# Nanobody variants against UPF0225 protein TVNIR_3317

Target, the bacterial UPF0225 protein TVNIR_3317: MSKREKHGGGAGEACPCGSGTAREACCGRYLDGEAAAPTAEALMRSRYSAFVEGRREYLLRTWAEETRPDVLELDPGQRWLGLSIRATSAGGVADDVGEVEFVARSRVGGRGLRLHERSRFRRVDGQWFYVDGSFPGKRLA

Starting nanobody (VHH), numbered sequentially along the chain: QLQLVESGGGLVQAGGSMRLSCAASRNIENYYMGWHRQAPGKQRELVAKIVTGGTIYADSVKGRFTISRDNTKNTVYLQMNSLKVEDTAVYYCAASIDYIKDDYWGQGTQVTVSS

In silico complex, binder last:
Amino acid sequence: MSKREKHGGGAGEACPCGSGTAREACCGRYLDGEAAAPTAEALMRSRYSAFVEGRREYLLRTWAEETRPDVLELDPGQRWLGLSIRATSAGGVADDVGEVEFVARSRVGGRGLRLHERSRFRRVDGQWFYVDGSFPGKRLA
Amino acid sequence: QLQLVESGGGLVQAGGSMRLSCAASRNIENYYMGWHRQAPGKQRELVAKIVTGGTIYADSVKGRFTISRDNTKNTVYLQMNSLKVEDTAVYYCAASIDYIKDDYWGQGTQVTVSS
Repeated sequence: MSKREKHGGGAGEACPCGSGTAREACCGRYLDGEAAAPTAEALMRSRYSAFVEGRREYLLRTWAEETRPDVLELDPGQRWLGLSIRATSAGGVADDVGEVEFVARSRVGGRGLRLHERSRFRRVDGQWFYVDGSFPGKRLA
Repeated sequence: QLQLVESGGGLVQAGGSMRLSCAASRNIENYYMGWHRQAPGKQRELVAKIVTGGTIYADSVKGRFTISRDNTKNTVYLQMNSLKVEDTAVYYCAASIDYIKDDYWGQGTQVTVSS
């Protein structure tokens, strides 16, 4: 087995988001501009894949206008290890708001990072956008 | 409950560099950590923030400032290079569990950039 495969998100390879389907039939459709993500979870998965592939413009374009940063920098030394969707609340094809709780793991310089976030999403004119998130395990008020 | 203390501010000439530190009283691993600044007569503005998978910056500091953190020391840093007179401000460390709302603030450290 030569190859290589690991350039996360290559054509014909499993989708980086861990859905179990090929990239081109999963997040690749949204990353490559062939379709808009139809649900909050699909958008969340595509944004994870965008972090894996360094697709900064996709991340900014799918960020809700009111919370979108001026400048986003991605760390090229950050190696993403996986995504686990832990729960969703609304965010379906008939909804206009949604939440996705997930765990994403990565490594930078030999140090493991675990991000557990509940992300909020909204749909505007048929398109889903990432709004913001919170750390559900830290404080529930 | 979370307390944040900034240090490292002072006087620096334009073109110079300075590193600010923010020491937290508790583990910061699960907080959105950031730096804001307030120049005389202006509203407080976001400078930099550590978010999901990356860091975000105000356009005015792009390429000159870098935010980082060391969770083992409960400390966040702001490396400021190529400083300009318009960077003169009080710099505040902030932390939150909610991405767009900052719940904890330091008392600030003055940075003065002279021409």

All structures and outcomes here reflect a computational view of the interface, not a laboratory measurement.

## Trial 1: G53→K

With G53→K installed in CDR2, the nanobody is predicted to be a far inferior binder. Its G53 lies at the edge of contact with target F51, L74, Q78 and W80, whereas the lysine variant cannot be placed reliably on the target. A long, charged side chain probably finds neither room nor a partner in this largely hydrophobic patch. The starting sequence remains the working design.

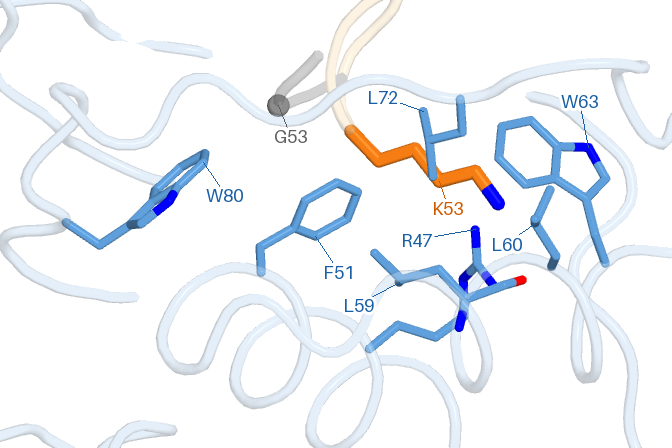
G53→K laid onto the earlier design's pose, with the old residue in gray, the new side chain in orange and target residues, including F51, W63, L72 and W80, in blue. The close-ups each come from a single predicted structure, whose polar contacts are dashed; some don't hold up in repeat predictions, and the text doesn't count them.

## Trial 2: D103→E

Were the binder to take on D103→E in CDR3, the expected result would be improved binding. Neither residue makes a lasting contact with the target. Elsewhere, binder D98 no longer sits close to the like-charged target D132, and binder Y99 loses its packing against target G133. Indirect relief of charge repulsion may account for the gain. The mutation enters the working design.

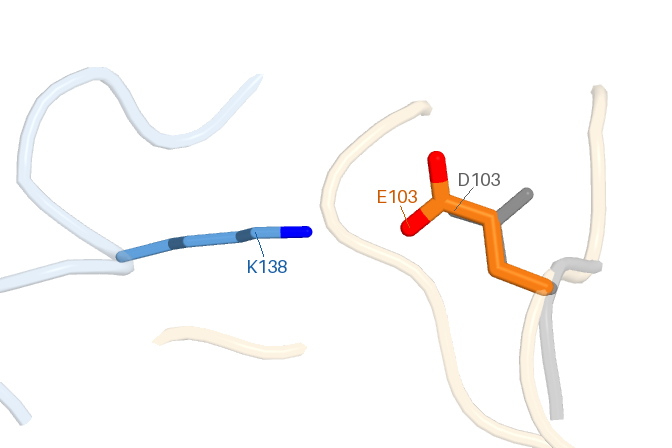
D103→E, shown with target K138.

## Trial 3: I97→T

The I97→T variant's modelled grip on the target is about as tight as before. Both versions of this CDR3 residue form a backbone hydrogen bond with target F135 and rest against target K138. Threonine is β-branched like isoleucine, which may let it fill the same role despite its polarity. The working design keeps I97.

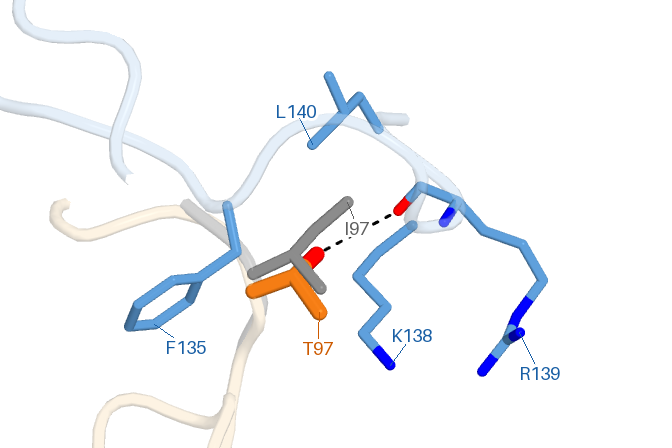
I97→T beside target F135, K138, R139 and L140.

## Trial 4: T55→N

With T55→N in CDR2, the nanobody is predicted to be a roughly equivalent binder. The main chain at this position hydrogen-bonds to that of target E73, and asparagine preserves the bond. A contact made through backbone atoms plausibly tolerates an exchange of neutral polar side chains. The mutation is not carried forward.

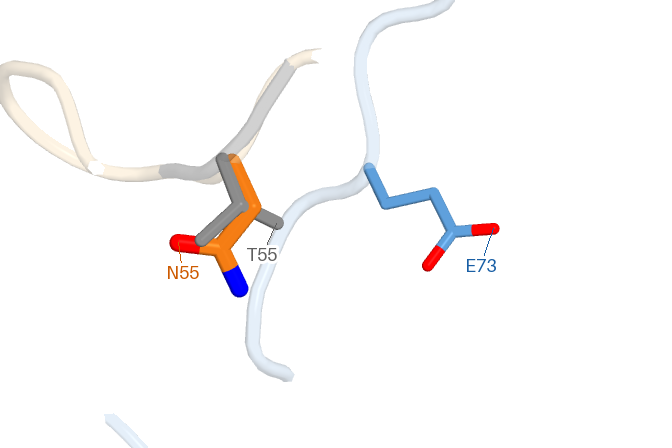
T55→N next to target E73.

## Trial 5: I100→S

Introducing I100→S into CDR3 would be expected to improve binding. The isoleucine lies against target T67 and D132, while serine trades that packing for a hydrogen bond to D132. A small hydroxyl probably suits these polar surroundings better than a hydrocarbon, which offers an acidic group no bonding partner. S100 joins E103 in the working design.

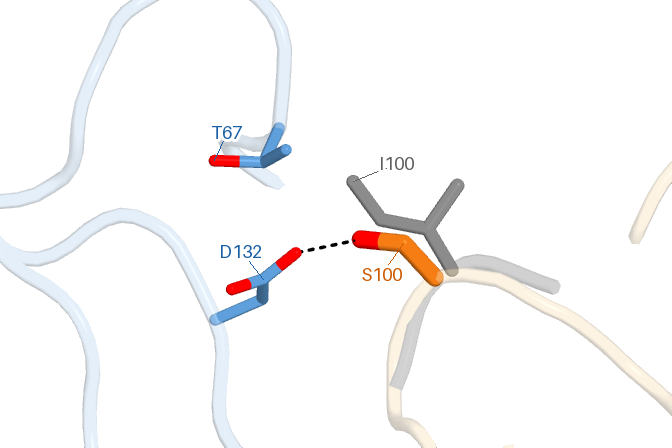
I100→S with target T67 and D132.

## Trial 6: Y99→R

The Y99→R variant's computed hold on the target is looser than before. The CDR3 tyrosine nestles against target W63, D132 and G133, hydrogen-bonds to the backbone of T67, and pairs its main chain with G133. Arginine retains that pairing and the D132 contact and adds a hydrogen bond to target Y130, but gives up the rest. The aromatic contact with W63 and the bond to T67 appear to be worth more than a positive charge near D132. Y99 stays.

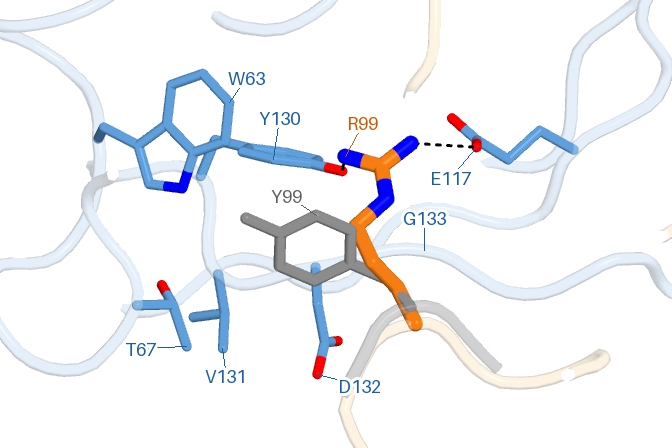
Y99→R among target W63, T67, Y130, D132 and G133.

## Trial 7: T55→S

Carrying T55→S, the nanobody is predicted to bind about as well as the working design. Serine maintains the backbone hydrogen bond between CDR2 and target E73. Together with the asparagine result, this suggests that the methyl group of threonine contributes little. T55 is retained.

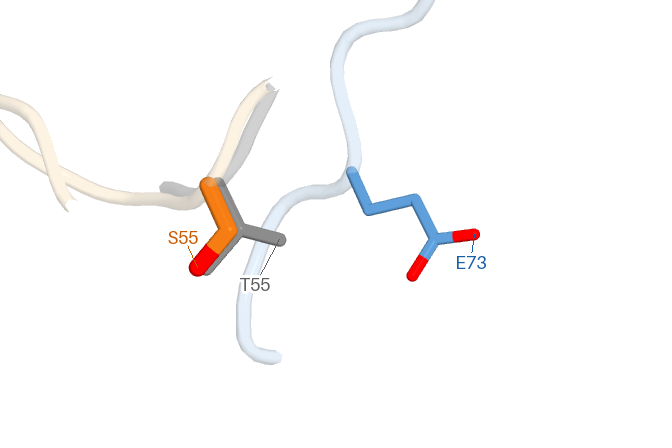
T55→S alongside target E73.

## Trial 8: Y32→I

Were the binder to adopt Y32→I in CDR1, the predicted result would be a large loss of binding. The tyrosine hydrogen-bonds to target E117 and sits against target G133 and F135. With isoleucine, no dependable binding orientation emerges. Its side chain has neither a ring nor a hydroxyl, so hydrophobicity alone seems insufficient here. The mutation is discarded.

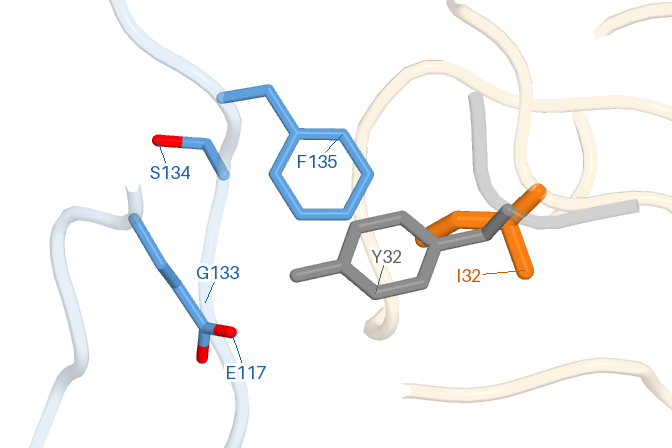
Y32→I with target E117, G133, S134 and F135.

## Trial 9: Y32→V

The Y32→V variant's modelled grip is far looser than that of the working design. The arrangement of the complex is again uncertain, so no contacts can be assigned to valine. Shorter still than isoleucine, it presumably cannot cover target G133 and F135 as the ring does, and its side chain cannot hydrogen-bond to target E117. Y32 remains.

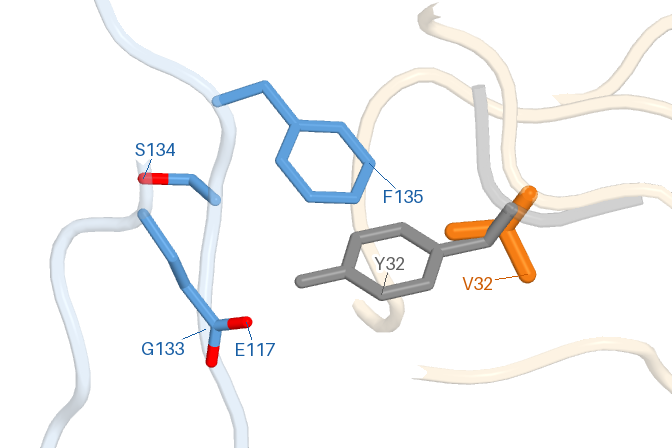
Y32→V near target E117, G133, S134 and F135.

## Trial 10: Y57→N

With Y57→N installed in CDR2, the nanobody is expected to be an inferior binder. Both residues form a main-chain hydrogen bond with target V71, but only tyrosine also lies against V71 and target E73. The loss probably reflects the removal of a broad ring surface that reinforces the backbone pairing. The working design keeps Y57.

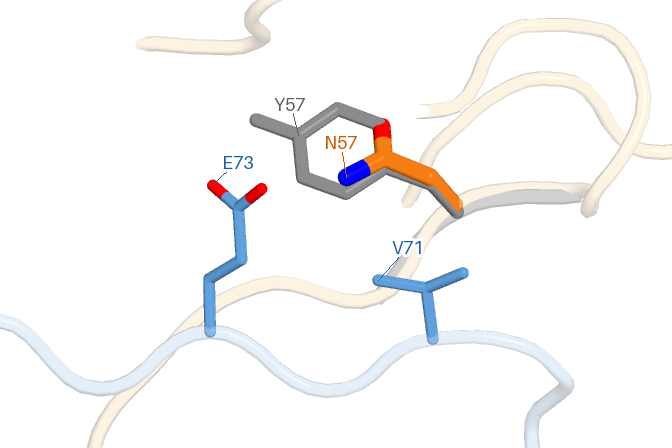
Y57→N beside target V71 and E73.

## Trial 11: T55→E

Taking on T55→E would bring a predicted loss of binding. The backbone hydrogen bond from this CDR2 position to target E73 survives, so the contacts alone do not explain the result. Since neutral asparagine and serine are tolerated, repulsion between the new carboxylate and E73 is a reasonable inference. The mutation is set aside.

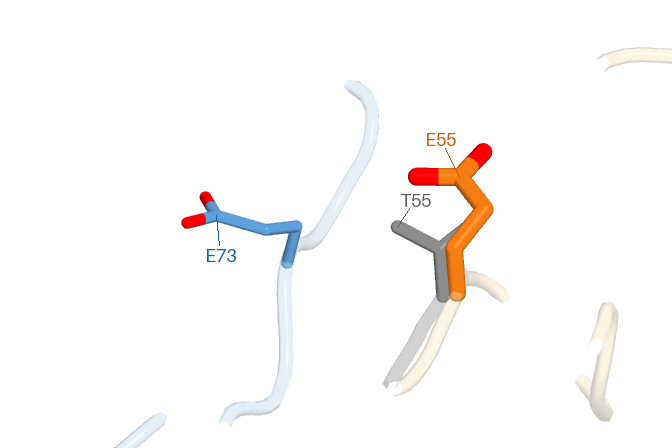
T55→E, shown with target E73.

## Trial 12: Y32→S

The Y32→S variant's computed hold is much weaker than before. The variant settles into no trustworthy position on the target. Serine retains a hydroxyl, but probably holds it too close to the CDR1 backbone to reach target E117, and it has no ring to lay against target G133 and F135. The working design is unchanged.

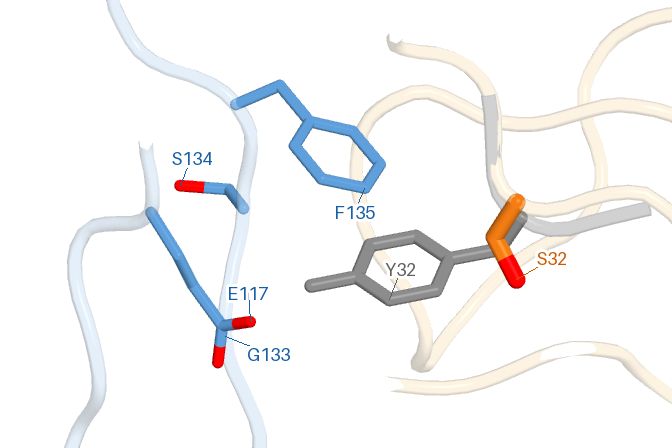
Y32→S alongside target E117, G133, S134 and F135.

## Trial 13: T52→S

With T52→S in CDR2, the nanobody is predicted to be a superior binder. Serine, like threonine, touches target L115 and hydrogen-bonds to target E117, so the contacts do not reveal the source of the gain. Removing the methyl group may give the hydroxyl more freedom to align with E117. S52 is carried forward with S100 and E103.

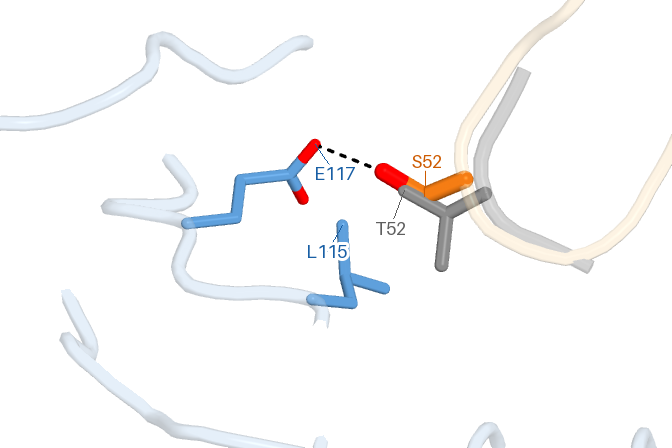
T52→S with target L115 and E117.

## Trial 14: Y32→H

Were the binder to take on Y32→H, a large loss of binding would be expected. Histidine keeps the CDR1 contact with target F135 but loses both the hydrogen bond to target E117 and the packing against target G133. Taken with the isoleucine, valine and serine variants, this suggests that the site needs a ring and a hydroxyl together, at the full reach of tyrosine. Y32 is kept.

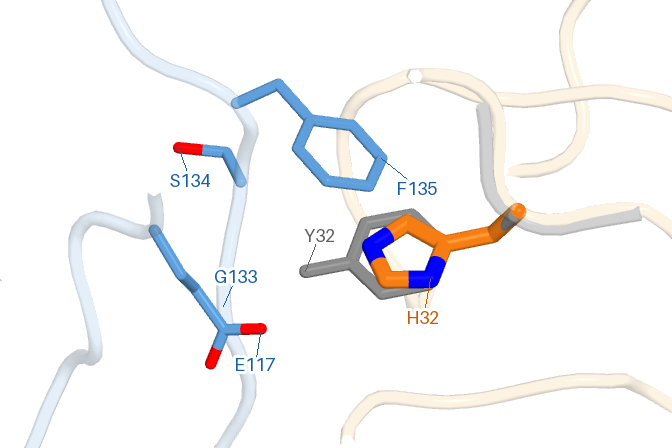
Y32→H beside target E117, G133, S134 and F135.

## Trial 15: N30→F

The N30→F variant's predicted grip is essentially no tighter or looser than before. The CDR1 asparagine rests against target F135, whereas phenylalanine meets target K138 instead. Elsewhere, binder I97 gains packing with target F135 and R139, and binder D98 forms a salt bridge with R139. These additions may only offset what the asparagine provides, so new contacts need not mean a better design. N30 stays.

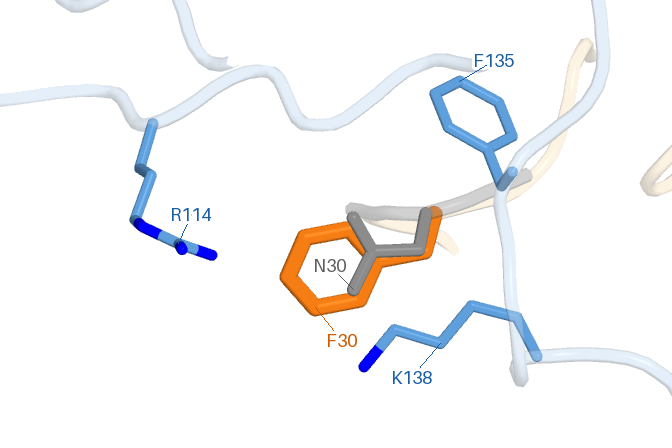
N30→F with target R114, F135 and K138.

## Trial 16: Y31→I

With Y31→I installed in CDR1, the nanobody is modelled as a better binder. The tyrosine only grazes target F135, while isoleucine fits against target K138 and L140. In addition, binder L2 gains packing and a main-chain hydrogen bond with L140, and binder E29 gains a backbone hydrogen bond to K138. The compact aliphatic side chain seems to let the target's C-terminal tail settle along the nanobody. I31 enters the working design.

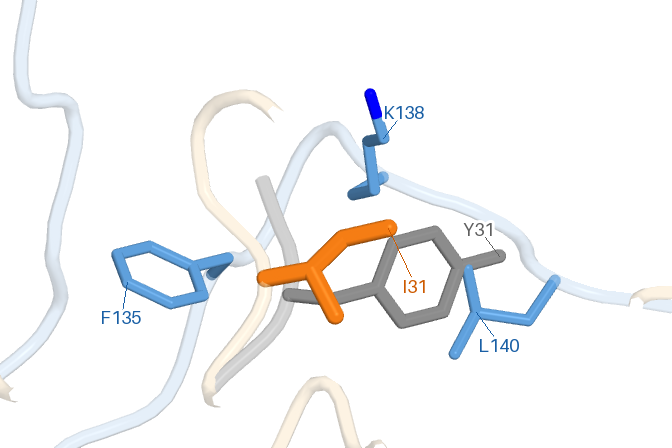
Y31→I near target F135, K138 and L140.

## Trial 17: Y104→F

Adopting Y104→F in CDR3 would leave predicted binding about the same. Both rings lean on target L140, and phenylalanine also reaches target A141. The contact appears to depend on the ring, with little contribution from the hydroxyl. The working design retains Y104.

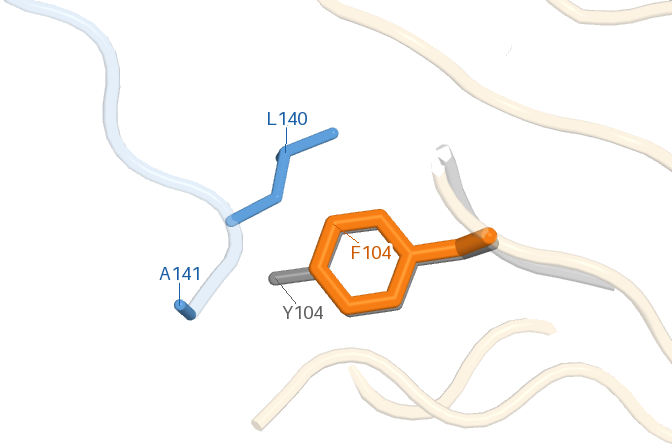
Y104→F next to target L140 and A141.

## Trial 18: I97→F

The I97→F variant's modelled grip is looser than before. Phenylalanine preserves the CDR3 backbone bond to target F135 and the contact with target K138, but touches target R139 in place of L140. Binder Y99 gains packing against target G133, and binder E103 forms a salt bridge with R139. However, binder L2 loses both its bond and its packing with L140, and binder E29 loses its bond to K138. Because the smaller threonine is tolerated in an earlier background, the likely cause is a bulky ring displacing the target's tail. I97 is retained.

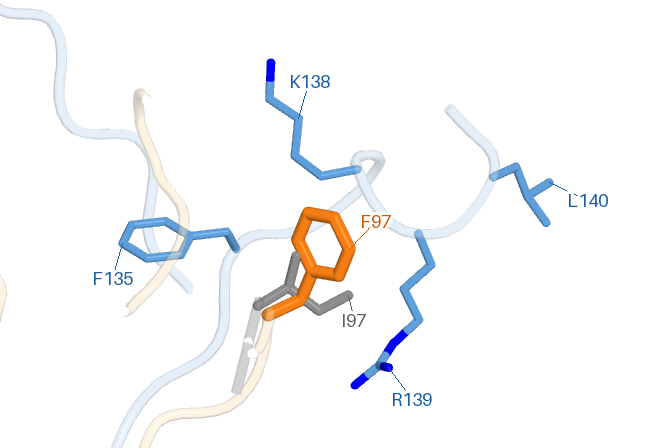
I97→F among target F135, K138, R139 and L140.

## Final design

The best design carries Y31→I/T52→S/I100→S/D103→E. It is predicted to bind far better than the starting nanobody, and its interface is modelled with confidence.

Final sequence: QLQLVESGGGLVQAGGSMRLSCAASRNIENIYMGWHRQAPGKQRELVAKIVSGGTIYADSVKGRFTISRDNTKNTVYLQMNSLKVEDTAVYYCAASIDYSKDEYWGQGTQVTVSS

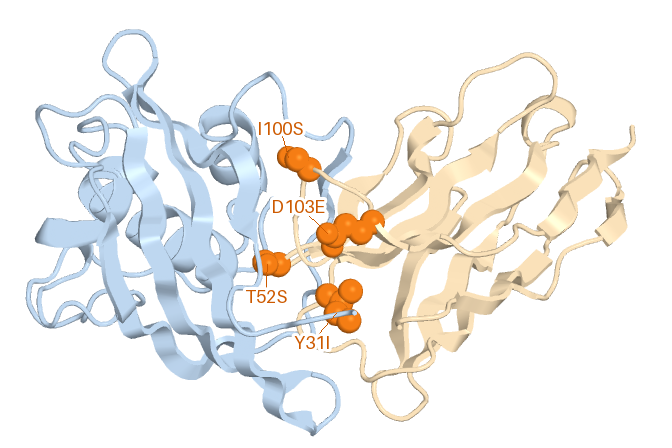
The whole final complex, with the target in pale blue, the binder in pale orange and the side chains that differ from the start as orange spheres.

## What the target wants from a binder

The predictions favor an interface built on backbone pairing. Binder T55 and Y57 pair with target E73 and V71, binder I97 and Y99 with target F135 and G133, and binder L2 with target L140. Tyrosines reinforce this arrangement: binder Y32 reaches target E117 while covering G133 and F135, binder Y57 lies over target V71 and E73, and binder Y99 engages target W63 and T67.

Small residues are favored at binder positions 52, 53 and 100, with the serines bonding to target E117 and D132 and the glycine lying near target F51 and W80. Along the target's tail, around K138 and L140, the predictions favor isoleucine at binder position 31 and a compact, branched residue at 97, and they accept either tyrosine or phenylalanine at 104. Glutamate is preferred to aspartate at binder position 103, apparently through an indirect effect.

The binder changes to avoid, by these predictions, are replacing Y32, placing lysine at 53, removing the rings at 57 or 99, putting glutamate at 55 and enlarging 97 to phenylalanine. An added hydrogen bond or salt bridge is not expected to help when it costs established packing and backbone contacts.